Designing a Minibinder for a Tyrosine Recombinase Domain

The target is a Tyr recombinase domain-containing protein from Verrucomicrobiota, or possibly one domain of it: MSLSAYDEGGRRKYLSLAEGKRFIERSCVLPLREQLFCKLLYFSGCRISEALSLTLNDIDFEENYLRVRTLKQRSKATVRRIPVPQELAKKLEENATDDGKLWNFSRTTAWREVKLVMLVSEIYGPQASPKGLRHGFGVRCALAGIPVTQIQDWMGHSSVETTAIYLDVRDGEERELMSRTWNFIEK

The starting design is a minibinder of 88 residues: MAFFTDEERDEALDKLYKRLLERALEKGVVDNGEDAEEEADDVIDDNHDEFEEIVEKSRGKDEDVIYEKIADFLRKKGYNKLAKVLLE

Structure prediction before any mutation:
Amino acid sequence: MSLSAYDEGGRRKYLSLAEGKRFIERSCVLPLREQLFCKLLYFSGCRISEALSLTLNDIDFEENYLRVRTLKQRSKATVRRIPVPQELAKKLEENATDDGKLWNFSRTTAWREVKLVMLVSEIYGPQASPKGLRHGFGVRCALAGIPVTQIQDWMGHSSVETTAIYLDVRDGEERELMSRTWNFIEK
Amino acid sequence: MAFFTDEERDEALDKLYKRLLERALEKGVVDNGEDAEEEADDVIDDNHDEFEEIVEKSRGKDEDVIYEKIADFLRKKGYNKLAKVLLE
């Protein structure tokens, strides 16, 4: 049940490409720091708790990636690297607090801000949540043809089966995808 | 510890979420998924409105009452192990 991109009624658990675009566009209804939080969730696909724990020290501004702790077992916490747009990284740096924290709001506030943007973006249903943003990231990666193991790494999934649910959404332009492998022979 | 204001209600919610995430991580609790933190994080996201309603209806009552009601809700949803560690 939890291993599907669709609920029991066949409704999407993820933001569509169009919904994601509206979410980003309408996030401007929020104050800048809250808007940046929503954009971070969208572009990184990380969990809301992971995003809330980030500080300036968790961003590489030379290469523009986040270092996100995978919240697995405490004995061997791993760090995954998630590339983000340069403009986002710049804005996060410009708007951090003096002590290097990125955020000054709680999880409950962050949740409500995401839900507000969903509402003004006319996104209703089970996908209208931080989880829907994260699933939307996974679907966007799959639609872009990113290898499932890379998606798994960026999302911090312990099992590839969790990541594989996004492959069900890929509509086949199978010949186009296969043709990418033929290009290596041509050179 | 009881709460009376909307700000204190939000603090109680955040305290509940911190406790759920910390207990799930510490105990490695998984009811239906493969990753304790991922499952606990998903449970919070999926049920935020219900948790907020339960906490709101517990205005003026002790934390123990809140946690017991949340545990009851979790059990009904099939998260028996998570409910158990919440109360420990």

The site is rich in positive charge. Target Arg47, Arg107, Arg112 and Lys131 pair with acidic side chains on the binder's first two helices. Nearby, target Ser49, Ser106 and Thr108 offer hydrogen bonds, while target Leu71 and Trp111 offer nonpolar surface. All structures here are computed, so every effect on binding is a prediction rather than a measurement. Each trial modifies the working design, the best one so far.

Binder Leu25, in helix 1, only grazes the target loop from Leu71 to Arg74. Where does L25F belong: stronger binder, weaker binder, or no change?

Prediction: No change. The ring rests on target Leu71 and a backbone hydrogen bond forms with target Arg74, but binder Asp45 loses touch with target Trp111. These changes may cancel, and we keep the starting design.

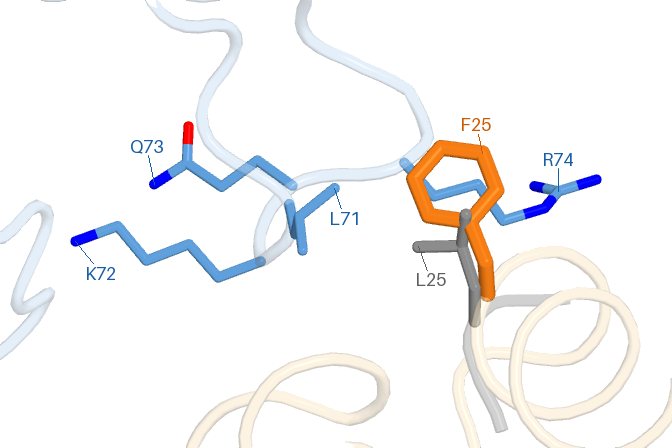
L25F beside target Leu71 through Arg74, with the old side chain gray, the new one orange and target residues blue. In every panel, a dashed line is a polar contact in that particular model; the text follows the consensus of the predictions, so the two can differ.

Binder Tyr17, in helix 1, lies against target Arg107, and binder His48, in helix 2, against target Thr108 and Trp111. Would Y17F/H48F hurt the binder's grip?

Prediction: No, it would improve it. Both phenylalanines keep the same partners. Less polar rings may suit these surfaces, though this trial cannot divide the credit. This becomes the working design.

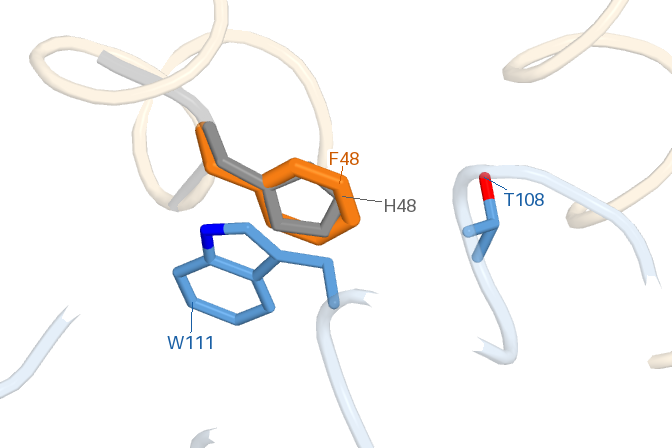
H48F beside target Thr108 and Trp111.

Binder Leu21, in helix 1, brushes target Ser49 and Arg107, while binder Phe48 covers target Thr108 and Trp111. Judge L21A/F48H: does binding drop?

Prediction: Yes, it drops. Ala21 makes no lasting contact, and His48 keeps only target Trp111. Reduced packing at either position could be responsible, and we discard the pair.

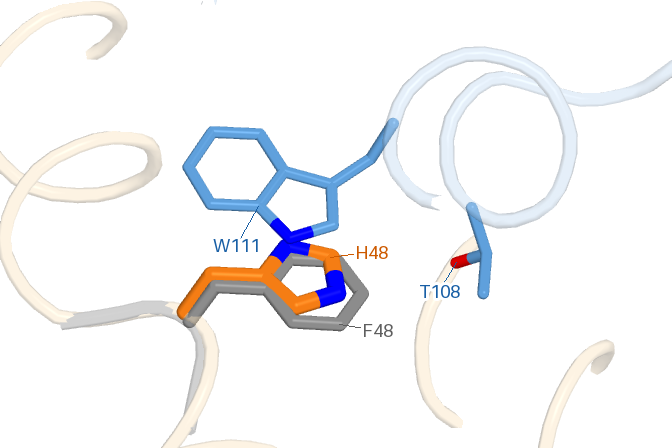
F48H with target Thr108 and Trp111.

Binder Phe51, in helix 2, has no consistent contact with the target. Rank F51M against the working design: which binds more strongly?

Prediction: Neither; they look equivalent. Methionine also stays clear of the target, which probably explains the tie despite some shifted contacts elsewhere. Phe51 stays.

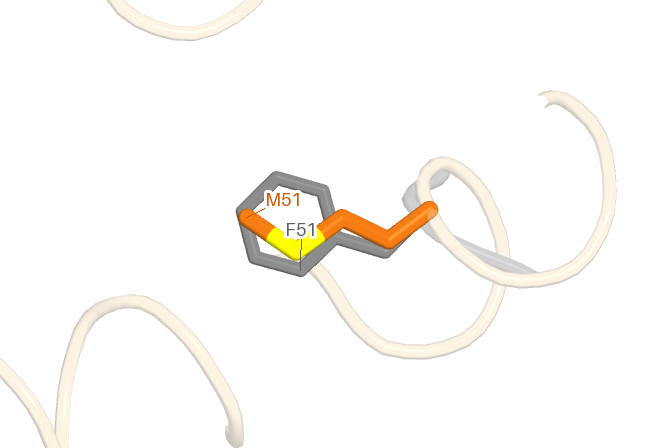
F51M, with no target residue near enough to draw.

In the working design, Leu25 rests on target Leu71. Binder Asp45, in helix 2, forms a salt bridge with target Arg107 and touches target Pro130. If we swap in L25F/D45Y, does the binder hold on any differently?

Prediction: Yes, it loses much of its hold. Phe25 spreads along target Leu71 to Arg74, and Tyr45 meets target Ile48, Arg107 and Trp111. However, target Arg107 loses that salt bridge and its contact with binder Ile44. Since L25F is neutral in the starting design, suspicion falls on D45Y. Neither is kept.

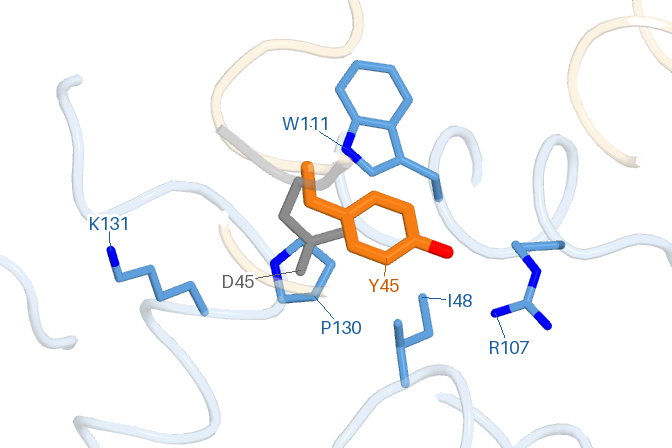
D45Y among target Ile48, Arg107, Trp111, Pro130 and Lys131.

Binder Asp14, in helix 1, hydrogen-bonds to target Ser106 and Thr108, including the latter's backbone. Binder Asp46, in helix 2, pairs with target Lys131. Is D14E/D46N stronger, weaker, or unchanged?

Prediction: Unchanged. Glu14 keeps the bonds to target Thr108 but merely touches target Ser106, and Asn46 hardly reaches target Lys131. The contacts do not explain why these losses cost nothing. The working design stands.

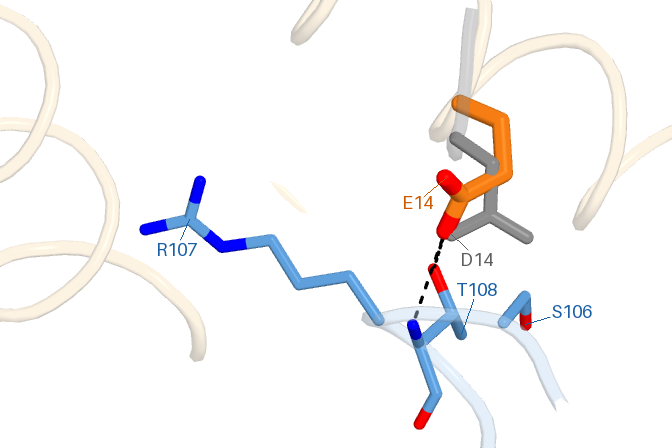
D14E beside target Ser106, Arg107 and Thr108.

Binder Asp45 pairs with target Arg107, and one turn along, binder Phe48 meets target Thr108 and Trp111. Would D45P/F48V hurt the grip?

Prediction: Yes, it would weaken binding greatly. No reliable bound arrangement emerges, so new contacts cannot be read. Proline removes the charge and may disrupt helix 2, while valine offers less surface than a ring. We drop both.

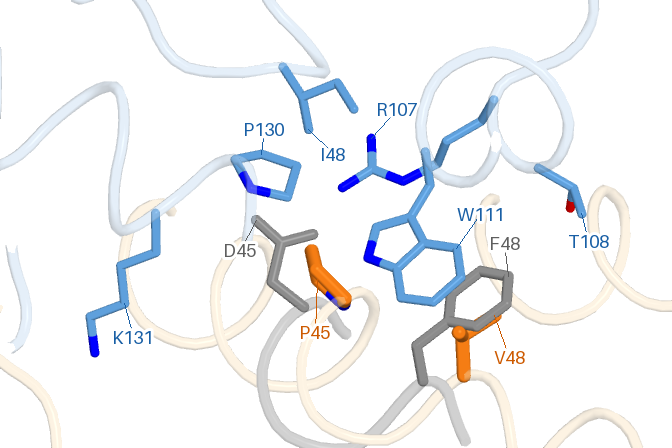
D45P/F48V with target residues including Arg107, Thr108 and Trp111.

Now change only the binder ring lying against target Thr108 and Trp111. Judge F48R: does binding fall?

Prediction: Yes, it falls. Arg48 touches both partners and hydrogen-bonds to target Thr108, but brings positive charge close to target Arg107. Repulsion and the missing ring probably outweigh the new bond. Phe48 stays.

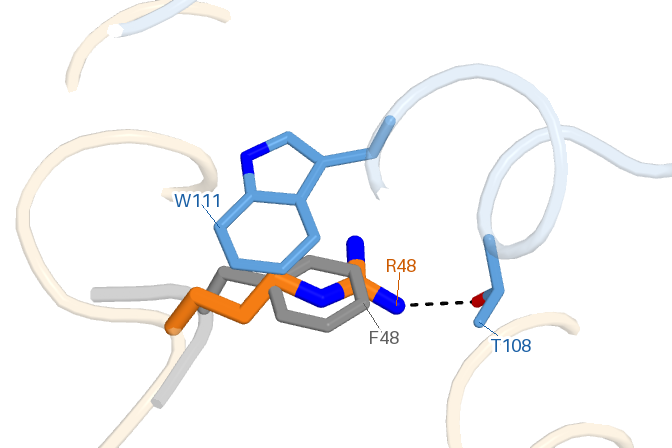
F48R beside target Thr108 and Trp111.

Return to binder Asp14 and its hydrogen bonds with target Ser106 and Thr108. Which binds more strongly, D14E alone or the working design?

Prediction: The working design, which we keep. Glu14 adds a bond to the backbone of target Arg107 but loses the one to target Ser106, and binder Asp10 leaves target Thr108. The longer side chain seems to fit less well. D46N may offset this in the earlier pair, though the contacts do not show how.

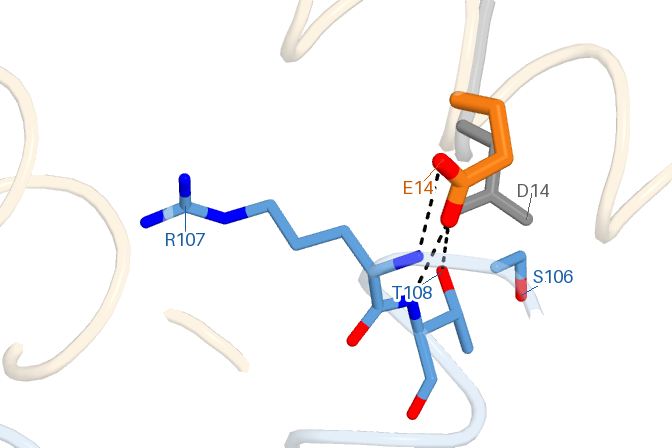
D14E alone, with target Ser106, Arg107 and Thr108.

Binder Asp45 still bridges to target Arg107 and touches target Pro130. If we swap in D45Y by itself, does the hold change?

Prediction: Yes, it loosens sharply. Tyr45 lies against target Ile48, Arg107 and Trp111 and hydrogen-bonds to the arginine. Yet that arginine loses its salt bridges to binder positions 41 and 45, and its contact with binder Ile44. Neutral bulk apparently cannot replace charge pairing, so Asp45 stays.

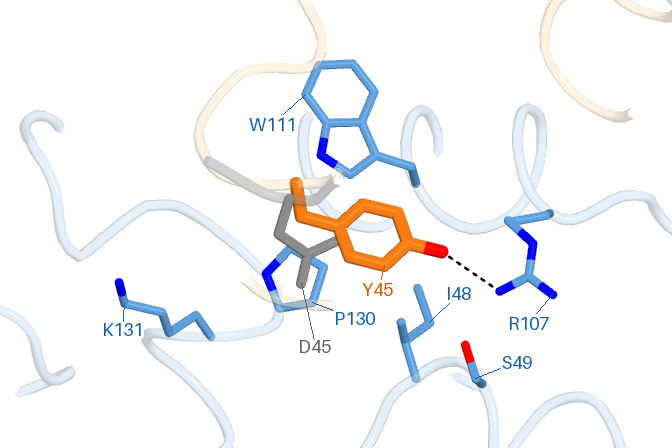
D45Y with target residues including Ile48, Ser49, Arg107 and Trp111.

Binder Phe48 sits on target Thr108 and Trp111, and binder Glu52, farther along helix 2, pairs with target Arg112. Which bin takes F48Y/E52D: stronger, weaker, or no change?

Prediction: Weaker. Tyr48 keeps target Trp111 but trades packing against target Thr108 for a hydrogen bond, while Asp52 scarcely reaches target Arg112. Either the added hydroxyl or the shorter acid could be the cost. The pair is set aside.

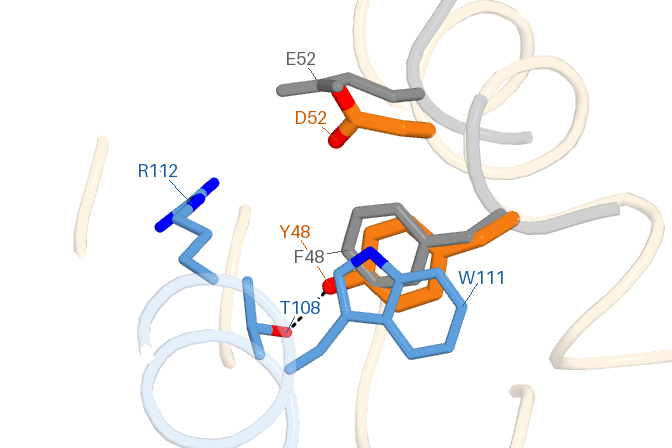
F48Y/E52D beside target Thr108, Trp111 and Arg112.

Binder Arg9, in helix 1, sits near another positive charge, target Arg112. Would R9D hurt the grip?

Prediction: No, binding should hold steady. The like-charge pairing disappears and binder Thr5 hydrogen-bonds to target Arg112, but Asp9 finds no stable partner. This position may be too peripheral to matter, and Arg9 stays.

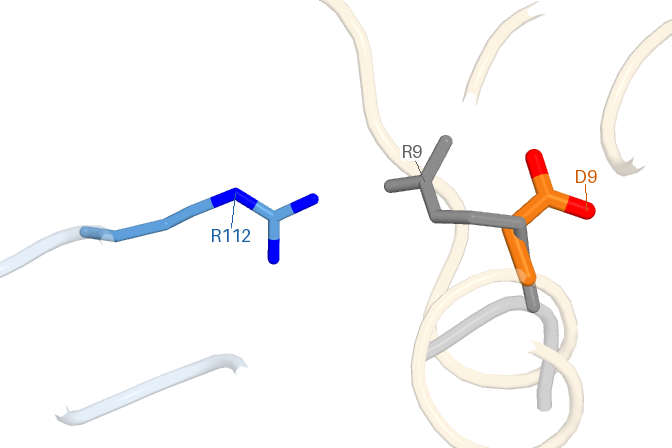
R9D near target Arg112.

Binder Asp35, in a loop, touches target Lys72, and binder Asp46 bridges to target Lys131. Judge D35E/D46Y: does binding drop?

Prediction: No, it holds steady. Glu35 pairs with target Arg47 and bonds to the backbone of target Ser158 and Ser159. Tyr46 leans on target Lys131, whose salt bridge passes to binder Asp42. Gains and losses may balance, and the working design is unchanged.

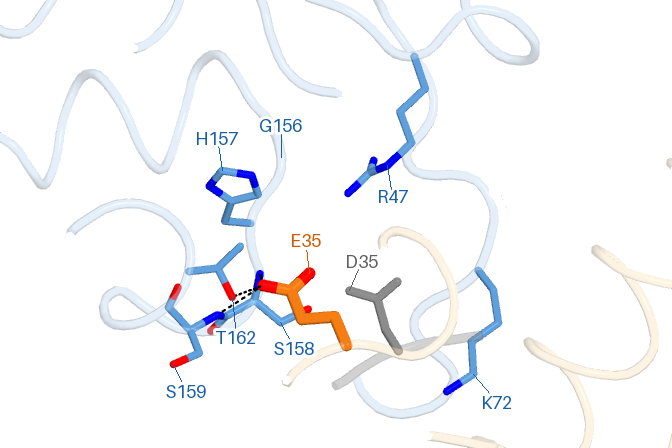
D35E with target residues including Arg47, Lys72, His157, Ser158 and Ser159.

Binder Asp14 bonds to target Ser106 and Thr108, while binder Leu25 meets target Leu71. Rank D14K/L25Y against the working design: which binds more strongly?

Prediction: The working design, by a wide margin, so it stays. Tyr25 still meets target Leu71, but Lys14 has no lasting partner, and binder Asp10 loses target Thr108 and Arg112. Charge reversal beside a positive surface is the likelier cause, though it is not isolated.

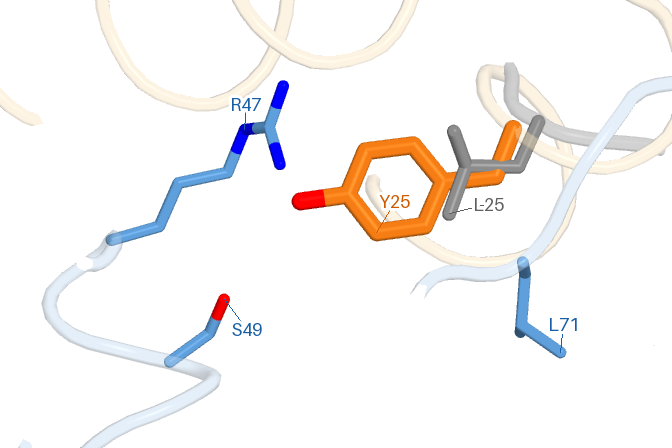
L25Y near target Arg47, Ser49 and Leu71, with the old binder laid onto the new pose.

Binder Glu38, in helix 2, forms salt bridges with target Arg47 and Arg134. If we swap in E38A, does the binder hold on any differently?

Prediction: Yes, it holds on better. Ala38 only skims target Arg47 and Leu71, so the contacts do not explain the gain. Perhaps a small, helix-favoring residue lets helix 2 settle more comfortably. E38A joins the working design.

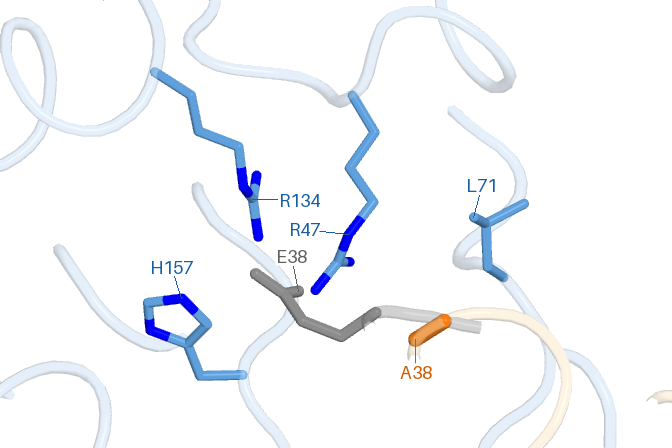
E38A among target Arg47, Leu71, Arg134 and His157.

Binder Leu25 now just brushes target Lys72, and binder Glu52 pairs with target Arg112. How would you sort L25V/E52D: stronger, weaker, or no change?

Prediction: Stronger. Val25 grazes target Arg74, and this time Asp52 keeps the salt bridge. Binder Asp10, Leu13 and Ala38 gain packing against target Arg112, Thr108 and Lys72 respectively, while binder Phe17, Asp35 and Glu37 give up contacts. The shorter side chains may let the binder reseat, but neither earns the credit alone. Both are carried forward.

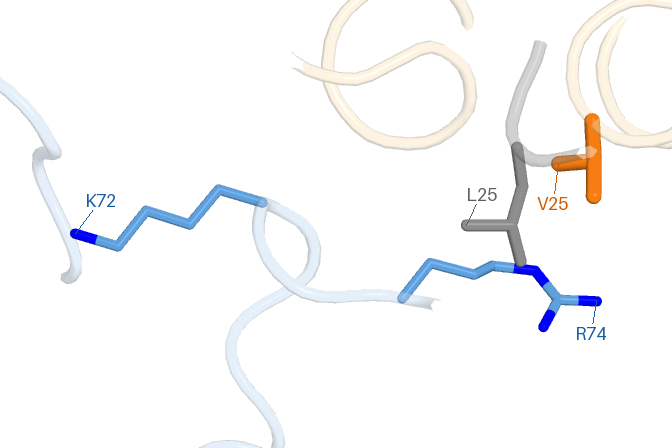
L25V beside target Lys72 and Arg74.

The best design overall carries Y17F/L25V/E38A/H48F/E52D, has a confidently modelled interface, and is predicted to bind far better than the start: MAFFTDEERDEALDKLFKRLLERAVEKGVVDNGEDAEAEADDVIDDNFDEFDEIVEKSRGKDEDVIYEKIADFLRKKGYNKLAKVLLE

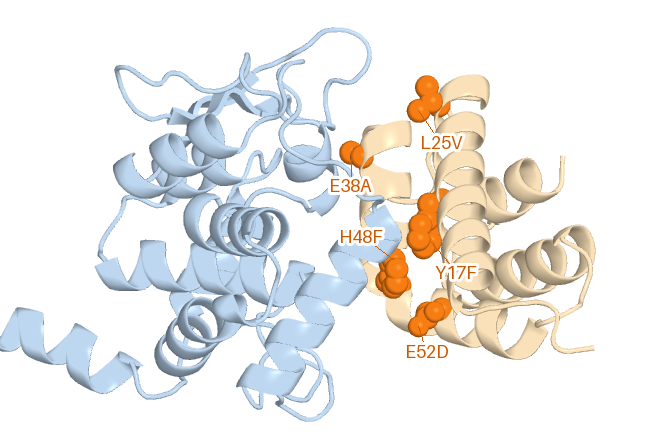
The final complex, with the target pale blue, the binder pale orange and the mutated side chains as orange spheres.

What, then, does this target want? The predictions favor two acidic helices with a nonpolar patch. On helix 1, binder Asp14 bonds to target Ser106 and Thr108, and binder Asp10 pairs with target Arg112. On helix 2, binder Asp41 and Asp45 hold target Arg107, while binder Phe48 covers target Thr108 and Trp111. Binder Glu37, Asp42, Asp46, Asp49 and Asp52 add salt bridges, though Asp46 appears replaceable.

The predictions also favor alanine at binder position 38 and, as a pair, valine at 25 with aspartate at 52. They disfavor tyrosine at 45, arginine at 48 and glutamate alone at 14. Paired mutations also cast doubt on lysine at 14, proline at 45, and histidine, tyrosine or valine at 48. Extra contacts alone do not promise better predicted binding, especially when they displace the charge pairing around target Arg107.